Editing a minibinder against lipoprotein LpqH

The target was lipoprotein LpqH from Mycobacteriaceae.

Target sequence: MIVAAVAGCASGGGQKVSTSGHAKVVVDGQDQNVNGPVTCQKAGGQLQIGIGQPGSPNNVAVQATDADPPAIHQISLGKVNGVQLAYQQGSPGASASATKDGSGYKFSGTATGMNPSDPMAGMVSKPFEVDVTCP

Starting binder sequence: SIVDHMSYAEQQRFVAFVMQMYFAVPDYKKSGRRRDRREAKRLIRAYLDDFGRSRDPYVARQAKRIARFFFRKLQ

Folding the sequences together gives this model.
């Protein structure tokens, strides 16, 4: 009588896609109601998180190190009230920070963008928060 | 507007270029270095090589107008 529970540590495959992932995206104090699948991919010391339906203009993407806390390379918030907003590491006037708690991540800071319909009107900056739980 | 003539991928590329131009021009204005002015010009020209050569004549025309706006800021 030996019950062997095979707890497989699958080597070489740390990627998970789940419709049970949880995300909340807030920009300028307003919930963006981003609904859709959460994808989290970890490879080569990098973390890539996708939130939302494929092809949606409201898709959110995070590229960061797979670390605790993550070092953020880039966040794309999509088009928010006509403005394409993003954070890029090293950009003047932009800031972002991350925390990790298990499979949960919080990203917050100030994204910058411009109204693509009025590209000569200058840049804007908006505070953002991205809360996501990887499957 | 110009983005009504673009795919989502094109809009992302367009926004990235315009944002970079908005960063590069003030960097030159702060430093005064010829190197920074050359880099801002190279960026505007790279943008024009993409969107200024669009097969959509409206996109190409508007892209050139935007480039002139940024070139003027380097004066």
């Amino acid at each position: 009588m030996i019950v062997a529970a095979v707890a497989g540590c699958a080597s070489g495959g740390g990627q998970k896609v789940s419709t049970s992932g949880h995300a909340k995206v807030v920009v300028d104090g307003q919930d963006q109601n981003v609904n859709g699948p959460v994808t989290c991919q970890k490879a080569g010391g990098q973390l890539q998180i996708g939130i939302g339906q494929p092809g949606s203009p409201n898709n959110v993407a995070v590229q960061a190190t797979d670390a605790d806390p993550p070092a953020i390379h880039q966040i794309s918030l999509g088009k928010v009230n006509g403005v394409q907003l993003a954070y890029q590491q090293g950009s003047p006037g932009a800031s972002a920070s991350a925390t990790k708690d298990g499979s949960g991540y919080k990203f917050s800071g100030t994204a910058t963008g411009m109204n693509p319909s009025d590209p000569m009107a200058g840049m804007v900056s908006k505070p953002f928060e991205v809360d996501v739980t990887c499957p | 507007s110009i983005v009504d003539h673009m795919s989502y991928a094109e809009q992302q590329r367009f926004v990235a270029f315009v944002m970079q131009m908005y960063f590069a021009v003030p960097d030159y204005k702060k430093s005064g270095r010829r190197r920074d002015r050359r880099e801002a010009k190279r960026l505007i020209r790279a943008y024009l090589d993409d969107f200024g050569r669009s097969r959509d004549p409206y996109v190409a025309r508007q892209a050139k107008r935007i480039a002139r706006f940024f070139f003027r800021k380097l004066q």

All structures and binding changes described here were computed predictions, not measurements.

In the first step, Y8K likely left complex formation unaffected relative to the reference, the best design so far, which was still the starting sequence. Tyr8, in the binder's first helix, only grazed target Ser56, Pro57 and Gln84, and lysine found no lasting partner. A few contacts shifted elsewhere, but the ring apparently contributed little in this design. The edit was not kept.

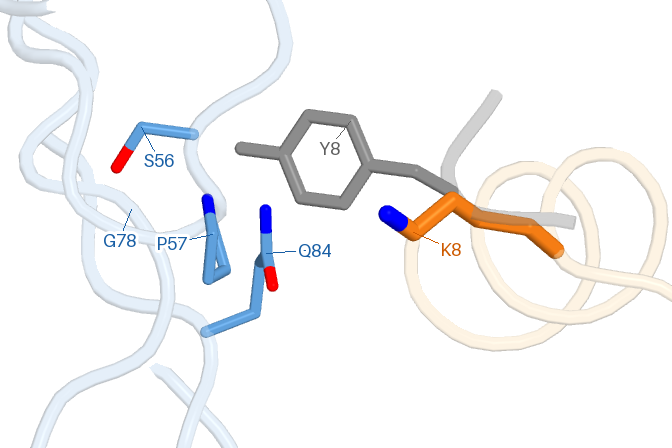
Y8K near target Ser56, Pro57, Gly78 and Gln84, with the old side chain in gray, the new one in orange and target residues in blue. Dashes in these pictures mark polar contacts in a single prediction; the text counts only contacts that most of the models share.

Following Y8M, the binder was predicted to bind as strongly as before. Methionine, flexible and nonpolar, just brushed target Pro57. One marginal contact had replaced another, and Tyr8 stayed.

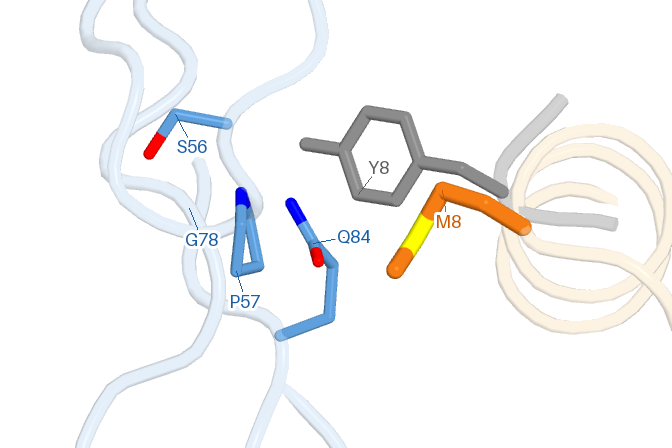
Y8M beside target Ser56, Pro57, Gly78 and Gln84.

For the binder carrying P26A, the modelled association was favored over the reference. Neither residue at this first-helix position held a contact with the target. Elsewhere, binder Val18 gained packing against target Pro119, while binder Tyr22 lost a hydrogen bond to the backbone of target Met120. Proline lacks the amide hydrogen used in helical hydrogen bonding, so alanine may have helped indirectly by regularizing the helix. P26A was carried forward.

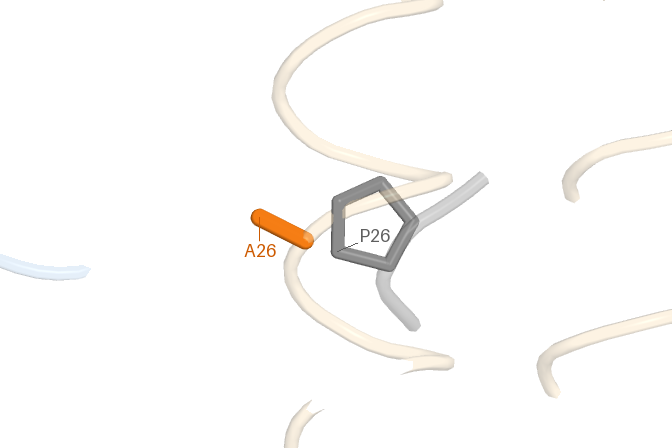
P26A, with no target residue near enough to be drawn.

When F23A+F69W was put into the binder, predicted affinity fell. Binder Phe23, in the first helix, had rested against target Ser91, Pro92 and Met123, whereas alanine reached only Pro92. Binder Met19 also lost touch with target Met114. In the third helix, tryptophan preserved Phe69's contact with target Met120. Removing the Phe23 ring seemed the likelier cause, although the edits were not tested separately. Both were dropped.

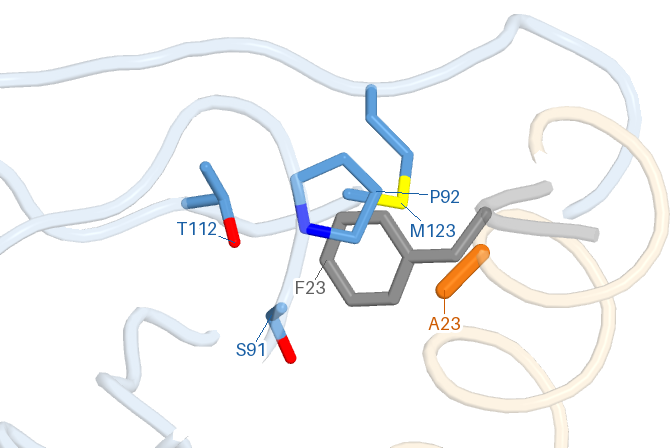
F23A among target Ser91, Pro92, Thr112 and Met123.

Variant S7T behaved in the prediction as a binder equivalent to the reference. Neither serine nor the slightly bulkier threonine engaged the target from this binder loop, and Ser7 remained.

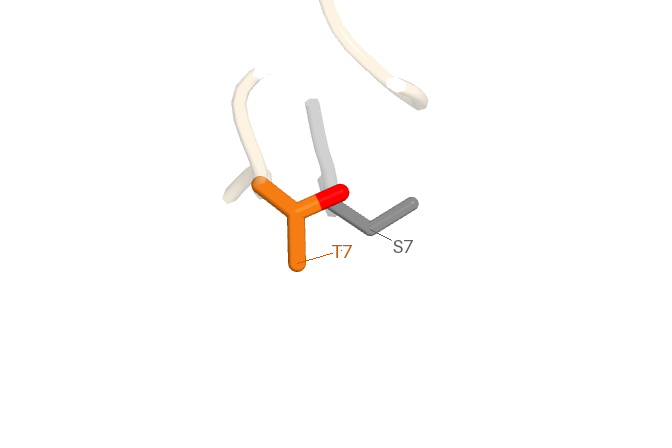
S7T, with no target residue within drawing distance.

Introducing Q11E increased the binder's computed affinity. Gln11, in its first helix, had no stable partner on the target, but glutamate formed a salt bridge with target Lys79 and lay against target Pro116. The two side chains are nearly the same size, so the gain probably came from placing a negative charge within reach of the positive lysine. Q11E joined P26A in the reference.

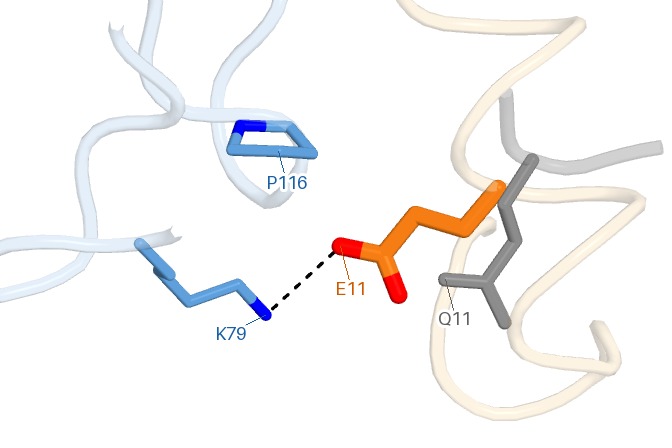
Q11E with target Lys79 and Pro116.

R55D likely made no difference to complex formation. It reversed a charge in a binder loop, but neither side chain had a persistent contact with the target, which may explain why the sign mattered so little. The edit was set aside.

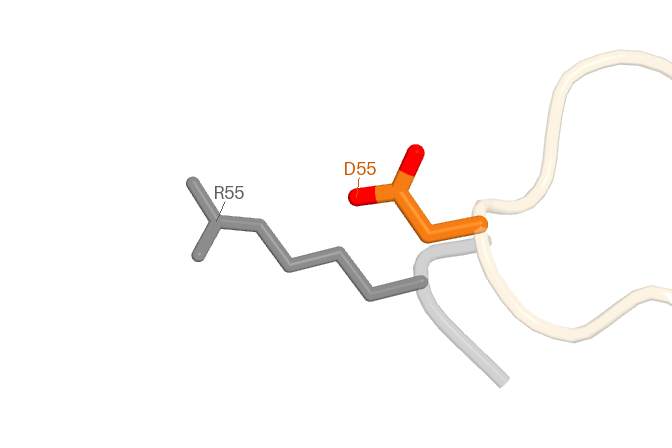
R55D, with no target residue close enough to show.

Following Y47F+I66V, the binder was expected to bind more strongly. Position 47, in its second helix, had no steady target contact with or without the hydroxyl, and in the third helix the smaller valine still met target Pro119, as isoleucine had. The contacts changed along the first helix instead. Binder Tyr8 settled against target Gln84, binder Glu11 gained a hydrogen bond to that same glutamine, and binder Phe14 reached target Pro116, while binder Val18 lost target Pro119. This suggested a small adjustment in how the binder sat, for which neither edit alone could be credited. Both entered the reference.

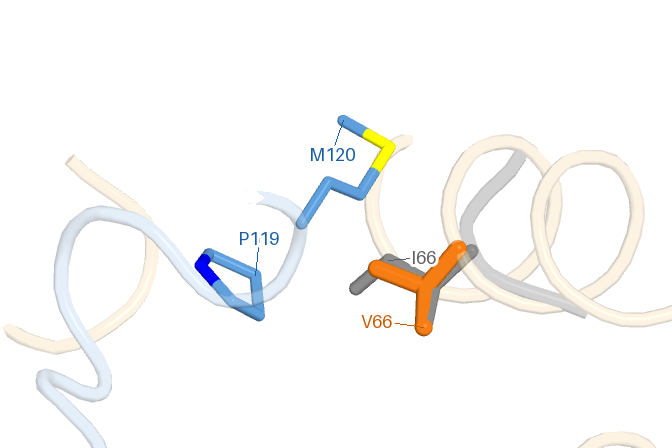
I66V next to target Pro119 and Met120.

For the binder carrying E11S+Y22D, predicted association was strongly disfavored relative to the reference. The variant could not be placed reliably on the target, leaving only the old contacts as a guide. Binder Glu11 had engaged target Lys79, Gln84 and Pro116. Further along the first helix, Tyr22 had hydrogen-bonded to the backbone of target Pro119 and Gly122 and leaned on Gly122 and Met123. The shorter replacements plausibly undid both sets of interactions, and the pair was discarded.

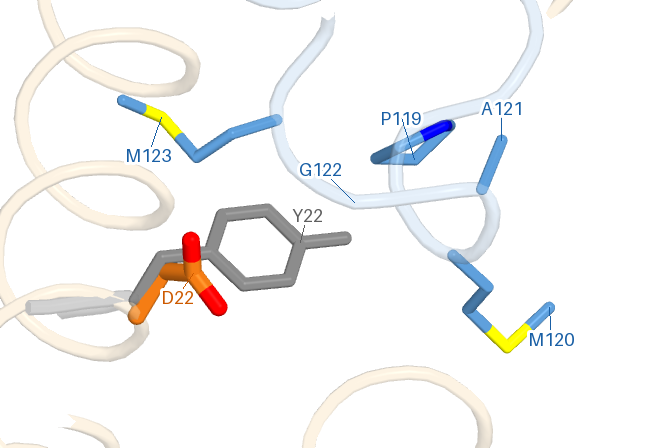
Y22D beside the target stretch from Pro119 to Met123.

When F69D was put into the binder, modelled affinity held. Aspartate still touched target Met120, though a small charged group is a less natural neighbor for methionine than an aromatic ring. Tolerance of so drastic a swap implied that this contact contributed little. The reference kept Phe69.

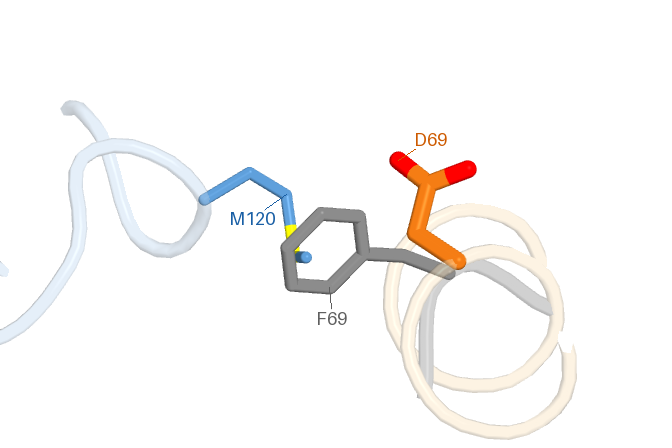
F69D next to target Met120.

Variant E11D was predicted to be a severely compromised binder. Aspartate retained the salt bridge to target Lys79 and the hydrogen bond to target Gln84, but no longer lay against target Pro116, and binder Tyr8 lost its packing on Gln84. Aspartate is one methylene shorter than glutamate, so charge alone was apparently insufficient: the extra length may have let the polar bonds and the nearby packing coexist. Glu11 stayed.

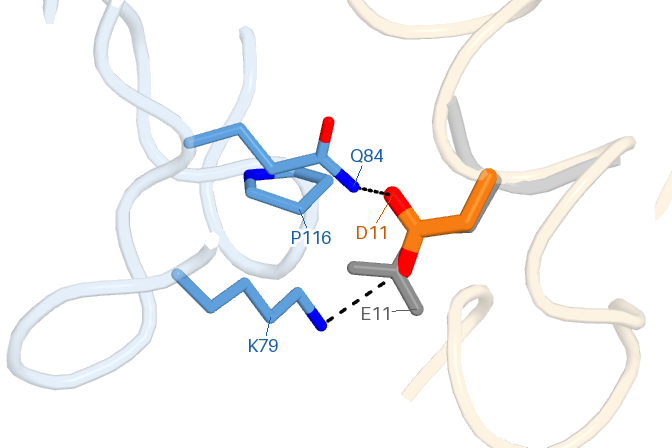
E11D with target Lys79, Gln84 and Pro116.

Introducing Y8R+F69M sharply decreased computed affinity. By this stage binder Tyr8 was seated against target Ser56, Pro57 and Gln84, whereas arginine only skimmed target Gly55 and Pro57. Binder Met69 maintained the contact with target Met120, which binder Val66 now also touched. Since position 69 had tolerated aspartate, suspicion fell mainly on the lost tyrosine, though this step could not separate the edits. Neither was kept.

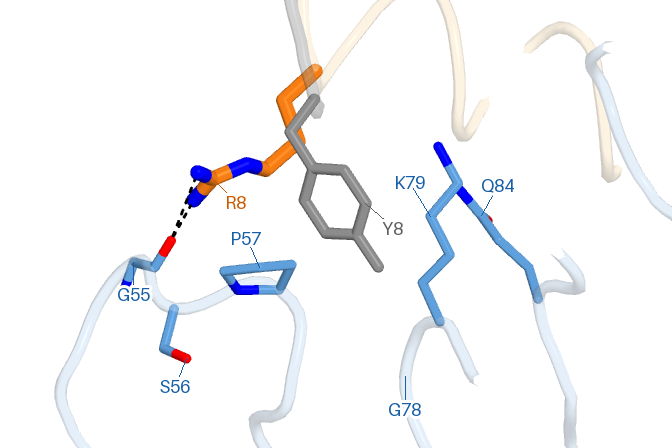
Y8R near target Gly55, Ser56, Pro57 and Gln84.

Y22R likely disfavored complex formation. Arginine preserved the hydrogen bond to the backbone of target Pro119 and still touched Gly122, but lost the hydrogen bond to Gly122 and the packing against Met123. Binder Met19 also parted from target Thr112. A flexible, charged side chain could donate hydrogen bonds, yet seemed a poor substitute for a flat ring against this target loop. Tyr22 was retained.

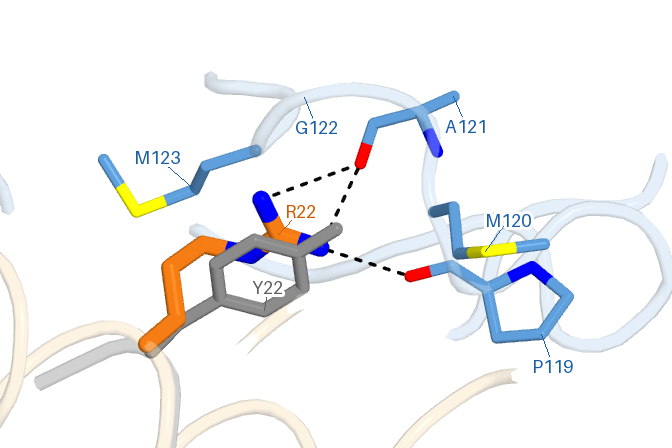
Y22R along the target loop from Pro119 to Met123.

Following R65S, predicted binding was as strong as before. Arginine and serine alike made only glancing contact with target Met120 from the binder's third helix, so there was probably little to lose. The reference was unchanged.

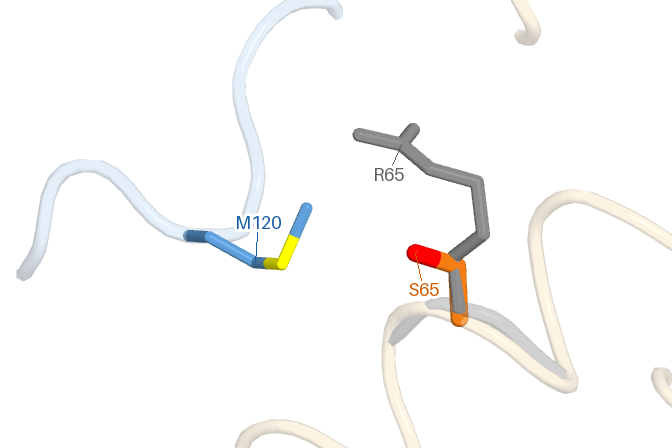
R65S near target Met120.

For the binder carrying Y8Q, modelled association was far less favorable than for the reference. Glutamine merely brushed target Gly55 and Ser56, giving up the tyrosine's packing against Ser56, Pro57 and Gln84, and the edit was rejected. Replacing Tyr8 had been harmless in the first two steps, when its ring hardly met the target. The replacements differed, but the contrast suggested that the position became important once other edits had seated the ring.

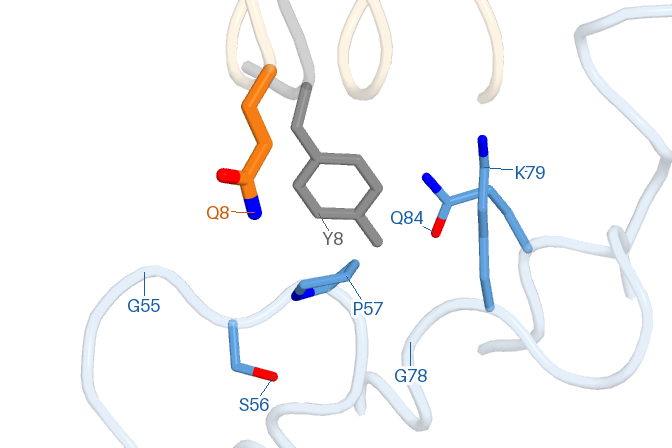
Y8Q beside target Gly55, Ser56, Pro57 and Gln84.

When E11Y+V15I was put into the binder, predicted affinity fell steeply. No reliable bound arrangement emerged, so the new contacts were unknown. Tyrosine removed the charge that had paired binder Glu11 with target Lys79. One helical turn away, isoleucine added bulk where Val15 had fitted against target Gln84, Met114 and Pro116. Either could have contributed, and neither was carried forward.

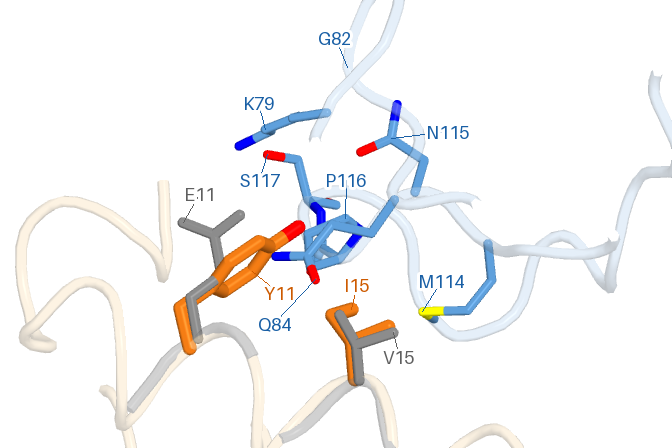
E11Y+V15I laid onto the earlier design's pose, near target Lys79, Gln84, Met114 and Pro116.

The best design overall was therefore Q11E+P26A+Y47F+I66V. It was predicted to bind far better than the starting design, with a confidently modelled interface.

Final binder sequence: SIVDHMSYAEEQRFVAFVMQMYFAVADYKKSGRRRDRREAKRLIRAFLDDFGRSRDPYVARQAKRVARFFFRKLQ

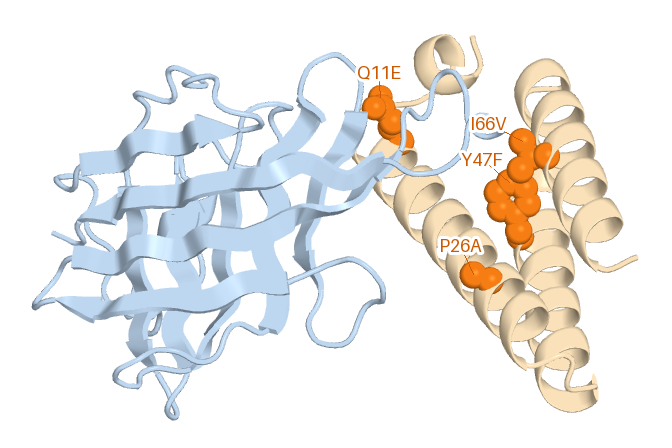
The whole final complex, with the target in pale blue, the binder in pale orange and side chains that differ from the start as orange spheres.

Taken together, the predictions favored a binder whose first helix carried the interface. Position 11 called for glutamate, with both the charge to pair with target Lys79 and the length to lie against Pro116. Tyrosine was preferred at position 22, for bonding to and packing against the target loop from Pro119 to Met123, and at position 8 once it rested on target Ser56, Pro57 and Gln84. Binder Phe14, Val15, Val18, Met19 and Phe23 formed a nonpolar face against the target's prolines and methionines, and binder Ser1 and Val3 met target Ser117, although none of these was tested alone. Alanine was favored over proline at position 26, and Phe47 and Val66 were favored as a pair, while positions 7, 55, 65 and 69 tolerated the single edits tried. The changes to avoid, on these predictions, were shortening or neutralizing the binder's Glu11 and removing the aromatic ring from its Tyr22, its seated Tyr8 or, probably, its Phe23.